# Fitting a helical minibinder to an Erythrobacter peptidase domain

The target is a peptidase S24/S26A/S26B/S26C domain-containing protein from Erythrobacter, possibly just one domain of it: MVGIRLAWVPAKSMSRILPGGSLALFMKKRAYVRGDILLVRHPEHGKIVRRLHVVGRKGRYSLEPLGQSEQRLRLGPIEPEWVRGAMVCRIL

The starting design is an 81-residue minibinder: MKEAVKELVDEFQRALERIIEKYKGESPKAAIPDIIKIFKKIKAYFKKEPGLEPYREEIFKEFEKVFDRYIKKMEKLAAAQ

Folding the sequences together gives this model.
């Protein structure tokens, strides 16, 4: 299965590093590491782009915003199967 | 064509549609460089990534169809001005 995605960064994931309206490629990995910018399809919040902060003991992910923002979206633990890939290339 | 390839091609098409919408109130010519840049950057990345080799020709064939359709649309709009 091809593990590559092309996605626009949603406004709620906007940051200085990855402004809203950015287009990027994301690749699926066997293991994501701290610092990876992840594309996530959250069952409640939809498409989200955030940085991996911690991989918990049960294998679920804790994500942090890409930068400073007044938006305080609490995602809770992220299931690995919700992760669509890690950013590999910014297109625009 | 497999579901994953179709998904990526759909994502590419939506990206082009968004670029066209961005320039809707301006000259259609303004969108052409961005569309060309997107296609060139994706093509360059796919050439460098060996994990995509089994799907590369199929993906590029479909991308070129989408690309050609939108470029012709933009050139037609630009010629009408």
């Amino acid at each position: 299965m091809v593990g590559i995605r092309l996605a626009w960064v949603p406004a709620k994931s906007m940051s200085r590093i990855l402004p809203g309206g950015s287009l990027a490629l994301f690749m699926k990995k066997r293991a994501y590491v701290r610092g990876d910018i992840l594309l996530v399809r959250h069952p409640e919040h939809g498409k989200i782009v955030r940085r991996l902060h911690v991989v918990g003991r049960k294998g679920r992910y804790s994500l942090e915003p890409l930068g400073q923002s007044e938006q305080r979206l609490r995602l809770g633990p992220i299931e690995p199967e919700w992760v669509r890939g890690a950013m590999v290339c910014r297109i625009l | 064509m497999k579901e994953a390839v179709k998904e990526l091609v759909d994502e590419f098409q939506r990206a082009l549609e968004r670029i066209i919408e961005k320039y809707k109130g301006e000259s259609p010519k303004a969108a052409i460089p961005d569309i060309i840049k997107i296609f060139k950057k994706i093509k360059a990345y796919f050439k460098k990534e060996p994990g995509l080799e089994p799907y590369r020709e199929e993906i590029f064939k479909e991308f070129e169809k989408v690309f050609d359709r939108y470029i012709k649309k933009m050139e037609k709009l630009a010629a009408a001005q």

The site is a mostly hydrophobic surface built from strands. Binder helix 1 follows target V2, I4, R5, L6 and W8, while helix 2 covers target L23, L25, M27, V88, I91 and L92. Helix 3 reaches target V2.

Every structure here, and every gain, loss or tie in binding, is a computational estimate rather than a measurement. Each mutant is built from the best design so far and compared with it. Residues belong to the binder unless marked as the target's.

## The faces of helices 1 and 2

Is a mutant with L to I at position 8, E to L at 11, R to M at 18 and L to V at 52 a better or worse one to order? Worse; predicted binding drops. Originally, L8 rests against target I4 and R5, E11 hydrogen-bonds to the backbone of target L6, R18 lies against target W8, and L52 grazes the site. The mutant cannot be placed reliably, but leucine cannot make glutamate's side-chain hydrogen bond, which may contribute.

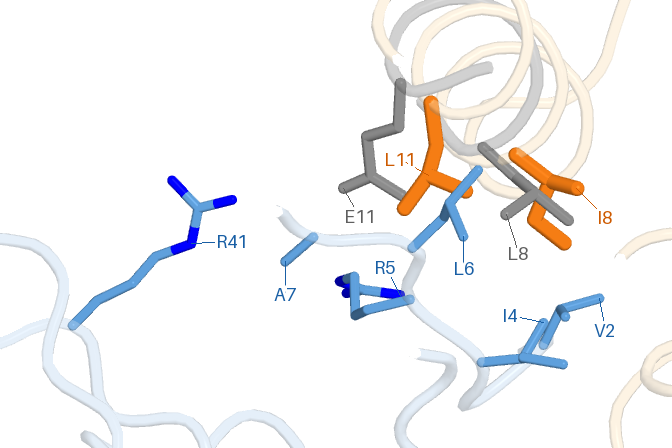
E to L at 11 and L to I at 8, overlaid on the earlier pose near target I4, R5 and L6, with old side chains gray, new ones orange and target residues blue. Here and below, any dashes link polar atoms that lie close in one sampled model; the text follows the consensus of the predictions, so the two can differ.

Does binding survive A to R at position 4, E to P at 7, I to L at 38 and Y to F at 55? Yes, it is predicted to stay about the same, though in a different pose. A4 and Y55 originally touch target V2, E7 pairs with target R5, and I38 meets target L23, I91 and L92. None of their replacements holds a steady contact, so these contacts do not explain the tie. The starting design stays.

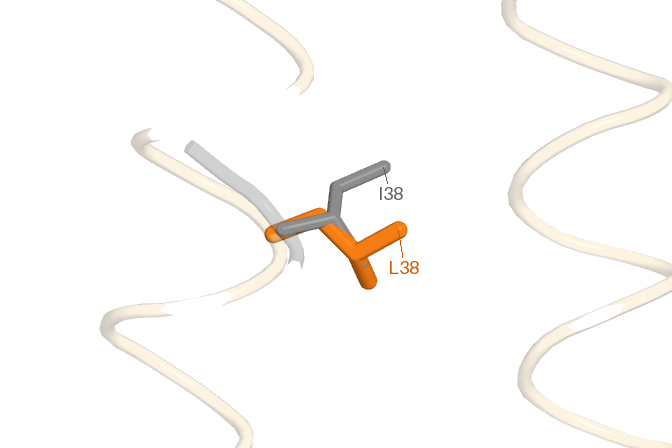
I to L at 38, with the old binder overlaid on the mutant's pose.

How do K to R at position 41 and Y to F at 45 affect the bound state? It is stabilised in the model. R41 keeps lysine's hydrogen bond to the backbone of target I91. F45 keeps tyrosine's contacts with target I4, L25, M27 and V88 and adds target C89. Elsewhere, E11 gains a salt bridge to target R5, and I42 reaches target I91. Losing a hydroxyl plausibly suits this greasy patch, though neither mutation is tested alone. Both are carried forward.

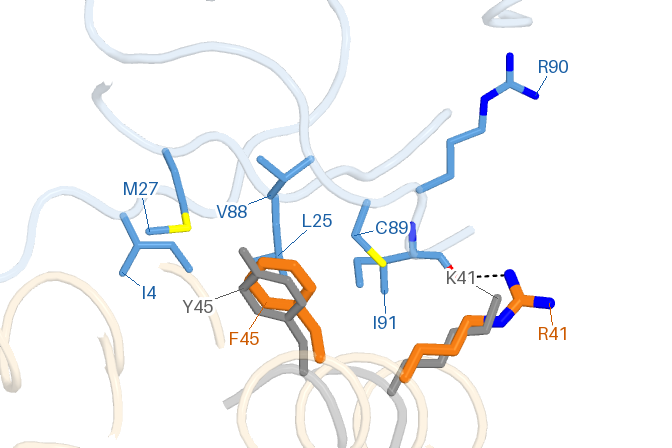
Y to F at 45 and K to R at 41, beside target I4, L25, M27, V88, C89 and I91.

What is the effect of E to Q at position 7, A to S at 15, K to Y at 37 and R to Q at 41? Strongly negative, by prediction. No dependable pose emerges. Neutral Q7 cannot preserve the salt bridge to target R5, and serine brings a hydroxyl to where A15 meets target W8 and L23. The hold of K37 and R41 on target L92 and I91 may also suffer.

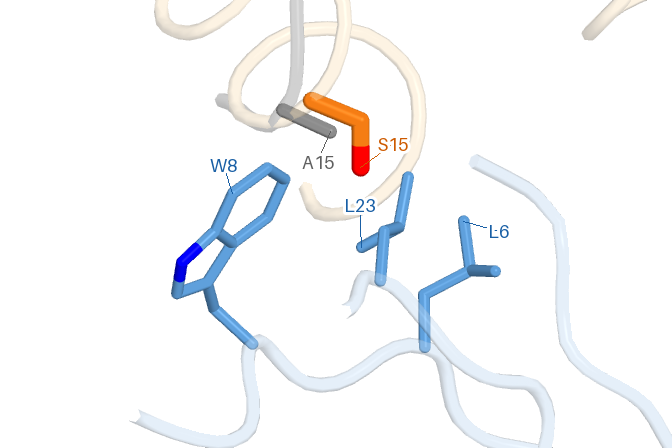
A to S at 15, beside target L6, W8 and L23.

## The hydrophobic centre

Would F to W at position 12 with F to Y at 45 bind better or worse? Far worse; computed binding drops sharply. F12 normally touches target L6, and F45 sits in the patch around target L25. Extra bulk and a restored hydroxyl could disturb this fit, but the new pose is uncertain, and the starting design does accommodate Y45.

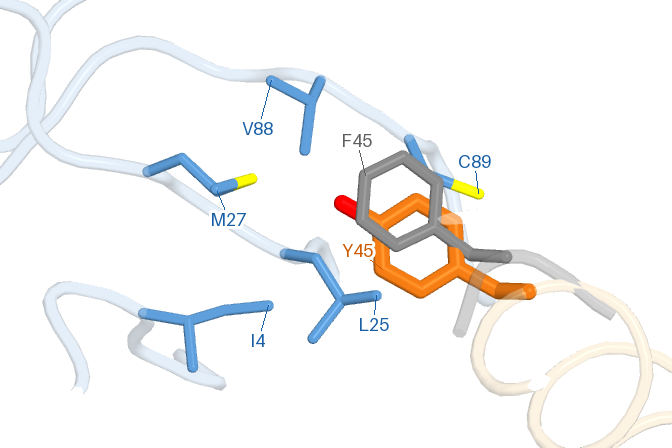
F to Y at 45, overlaid on the earlier pose near target I4, L25, M27, V88 and C89.

Does binding come through A to T at position 4 and I to E at 42 intact? No, it is predicted to weaken greatly. Beforehand, A4 touches target V2 and I42 lies against target L6 and I91; afterwards, there is no trustworthy placement. Burying a carboxylate between hydrocarbon side chains is costly, making E42 the likelier culprit.

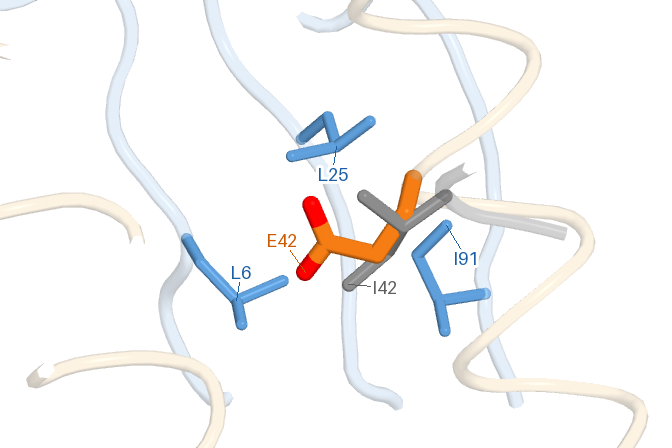
I to E at 42, overlaid on the earlier pose near target L6, L25 and I91.

What do I to N at position 38 and I to Y at 42 do to the bound state? They destabilise it in the model. The two isoleucines together cover target L6, L23, I91 and L92. The mutant docks differently, with N38 making no lasting contact and Y42 touching target L92. A polar amide and a large ring seem poor substitutes for compact hydrophobic side chains.

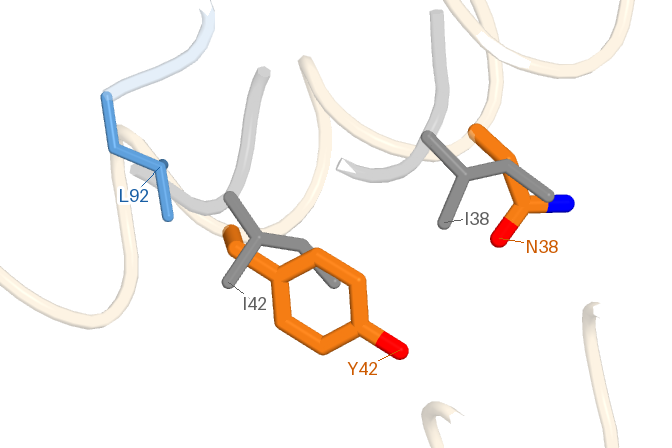
I to N at 38 and I to Y at 42 near target L92, with the old binder overlaid on the mutant's pose.

In brief, what is the effect of E to Y at position 7 and F to Y at 45? Very negative for predicted binding. Tyrosine cannot replace the E7 salt bridge to target R5, and a hydroxyl returns to the ring that faces target L25 and V88. With no reliable pose, their shares of the loss are unclear.

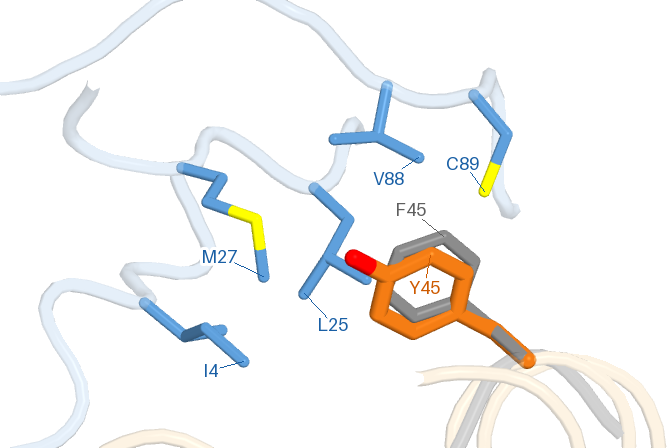
F to Y at 45, beside target I4, L25, M27, V88 and C89.

## Along the target's first strand and the rim

Would I expect better or worse binding from A to M at position 15 and E to F at 49? Worse; the prediction falls. A15 fits against target W8 and L23, and the loop residue E49 touches target M27. The binder adopts another pose in which neither replacement engages steadily, perhaps because methionine is too long for alanine's space.

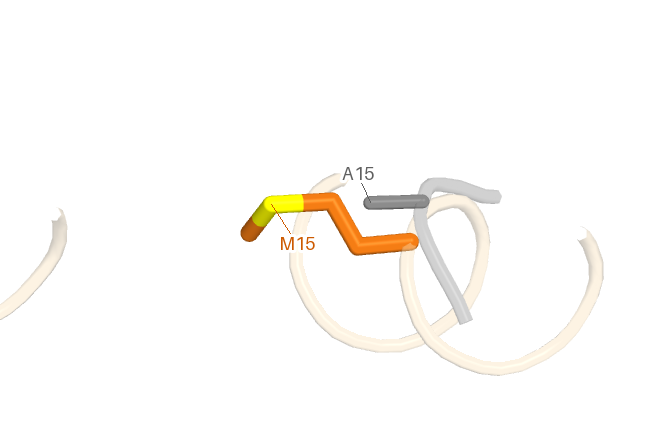
A to M at 15, with the old binder overlaid on the mutant's pose.

Can binding withstand E to Q at position 7, R to M at 18, F to Y at 46 and E to K at 49? No, modelled binding is much weaker. The original residues meet target R5, W8, I4 and M27, respectively, while the mutant's placement is unresolved. Losing the charge at 7 and adding a hydroxyl beside target I4 are both plausible costs.

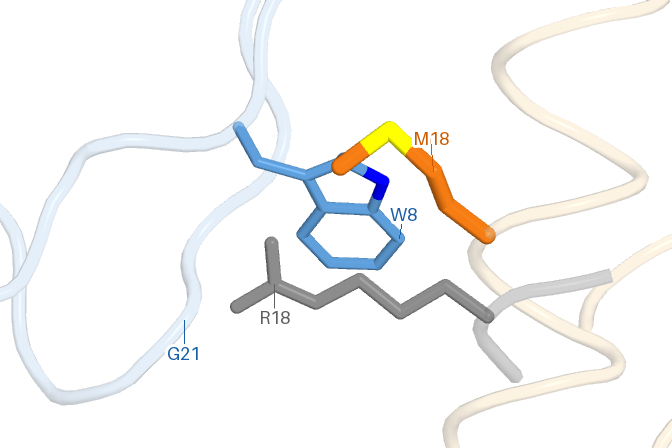
R to M at 18, beside target W8 and G21.

How does the bound state respond to K to S at position 2 and E to D at 11? It is predicted to be more stable. Position 2 has no steady target contact either way. D11 retains the salt bridge to target R5 and the backbone hydrogen bond to target L6, while L8 gains contact with target I4 and F46 with target L25. The shorter acid may seat the helix better, even though R14 now approaches the like-charged target R5. Both mutations join the best design so far.

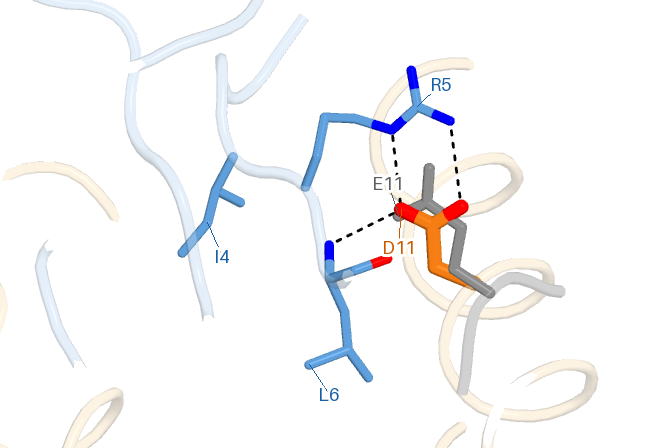
E to D at 11, beside target I4, R5 and L6.

What is the predicted effect of A to S at position 4 and A to G at 15? Negative. S4 gives up alanine's contact with target M1 but hydrogen-bonds to the backbone of target V2, and L8 and F63 gain contact with target L6. However, G15 only skims target L23, where alanine sits against it. That missing methyl, or glycine's tendency to loosen helices, may outweigh the gains.

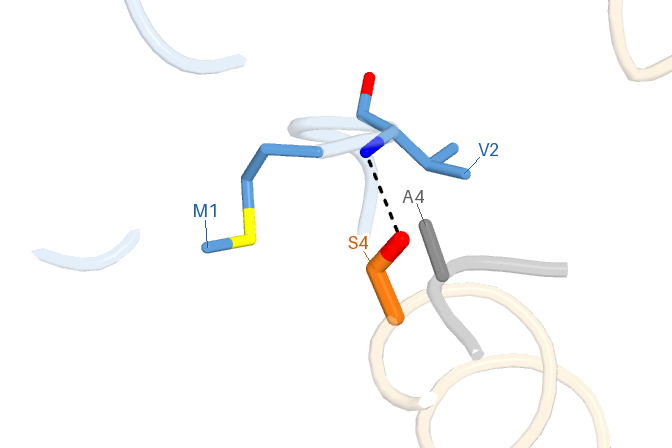
A to S at 4, beside target M1 and V2.

## Where the three helices meet the site

Is a mutant with A to L at position 4, L to Y at 8, F to W at 46 and L to M at 52 a better or worse prospect? Much worse; expected binding drops steeply. L4 keeps target V2 but loses target M1, Y8 keeps target I4 but loses target R5, and M52 stays on target I4. W46 loses phenylalanine's hold on target I4 and L25. The pose shifts, suggesting too much bulk around target I4.

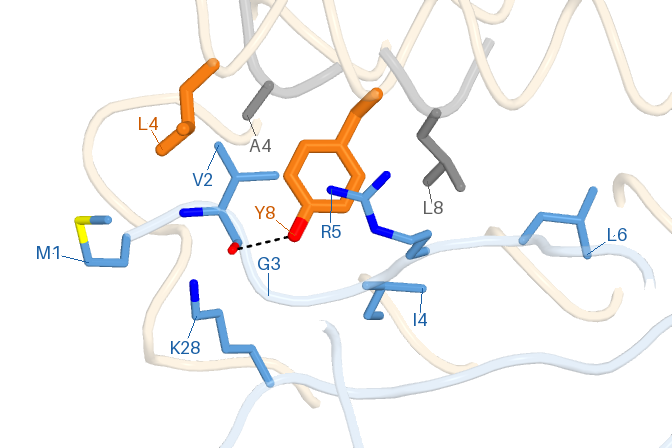
L to Y at 8 and A to L at 4, near target M1, V2, I4, R5 and L6.

Does binding hold up after A to N at position 4 and F to L at 45? No, it weakens in the model. N4 keeps target M1 but loses target V2. L45 touches target C89 and I91, giving up the ring's contacts with target I4, L25, M27 and V88. Leucine seems too small to span the patch, and a new hydrogen bond from R41 to the backbone of target R90 apparently does not compensate.

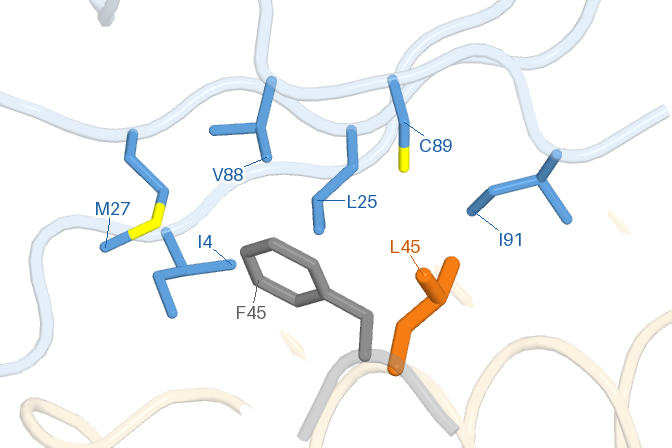
F to L at 45, beside target I4, L25, M27, V88, C89 and I91.

What happens to the bound state with F to S at position 12, A to V at 15, I to L at 19 and Y to S at 55? Its computed stability is about unchanged. V15 extends from target L23 to target L6 and W8, with a backbone hydrogen bond to the latter. Meanwhile, S12 hardly reaches target L6, L19 loses target L92, S55 loses target V2, and F46 and L52 also shed contacts. Gains and losses may cancel, and these mutations are not kept.

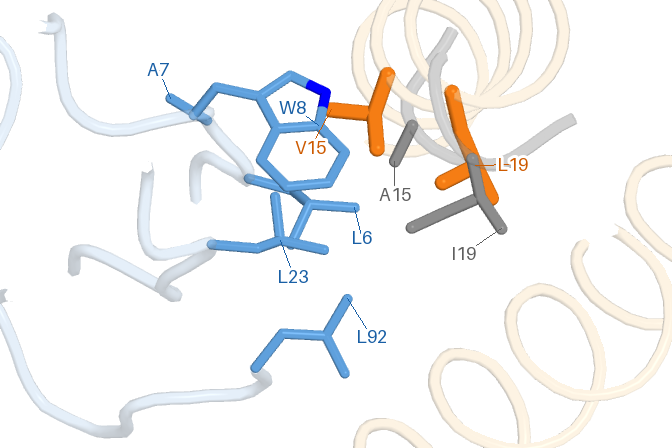
A to V at 15 and I to L at 19, near target L6, W8, L23 and L92.

What is the net effect of E to D at position 7, D to H at 34, I to V at 38 and G to K at 51? Positive, by prediction. Position 7 only brushes target R5 before and after, position 34 has no steady contact, and V38 preserves the contacts with target L23, I91 and L92. K51 newly reaches target M27, while A4 trades contact with target M1 for a backbone-to-backbone hydrogen bond with target V2. Either gain could help, but no single mutation can take the credit. All four are kept.

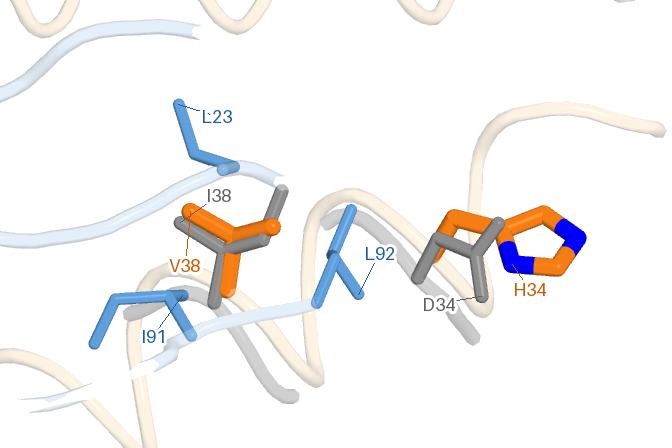
I to V at 38 and D to H at 34, near target L23, I91 and L92.

## The whole interface

That mutant is the best overall, with a confidently modelled interface and far better predicted binding than the start: MSEAVKDLVDDFQRALERIIEKYKGESPKAAIPHIIKVFKRIKAFFKKEPKLEPYREEIFKEFEKVFDRYIKKMEKLAAAQ

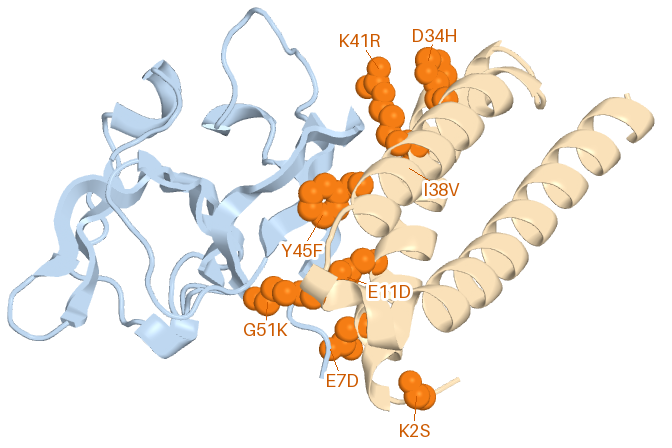
The final complex, with the target pale blue, the binder pale orange and side chains that differ from the start as orange spheres.

The predictions favor a closely fitted hydrophobic face. F45 spans target L25, M27, V88 and C89, while L8, F46 and L52 gather around target I4. Compact branched side chains at 38 and 42 cover target L6, L23, I91 and L92. Position 15 appears to suit alanine or valine, with R18 and I19 lying against target W8.

They also favor polar anchors to the target's backbone: an acid at 11 that bonds to target L6 and pairs with target R5, and a long basic side chain at 41 that bonds to target I91.

Because the mutations come in groups, the warnings are inferences too. The predictions argue against charged or polar side chains at 38 and 42, larger rings crowded around target I4, leucine or a return to tyrosine at 45, and glycine or methionine at 15.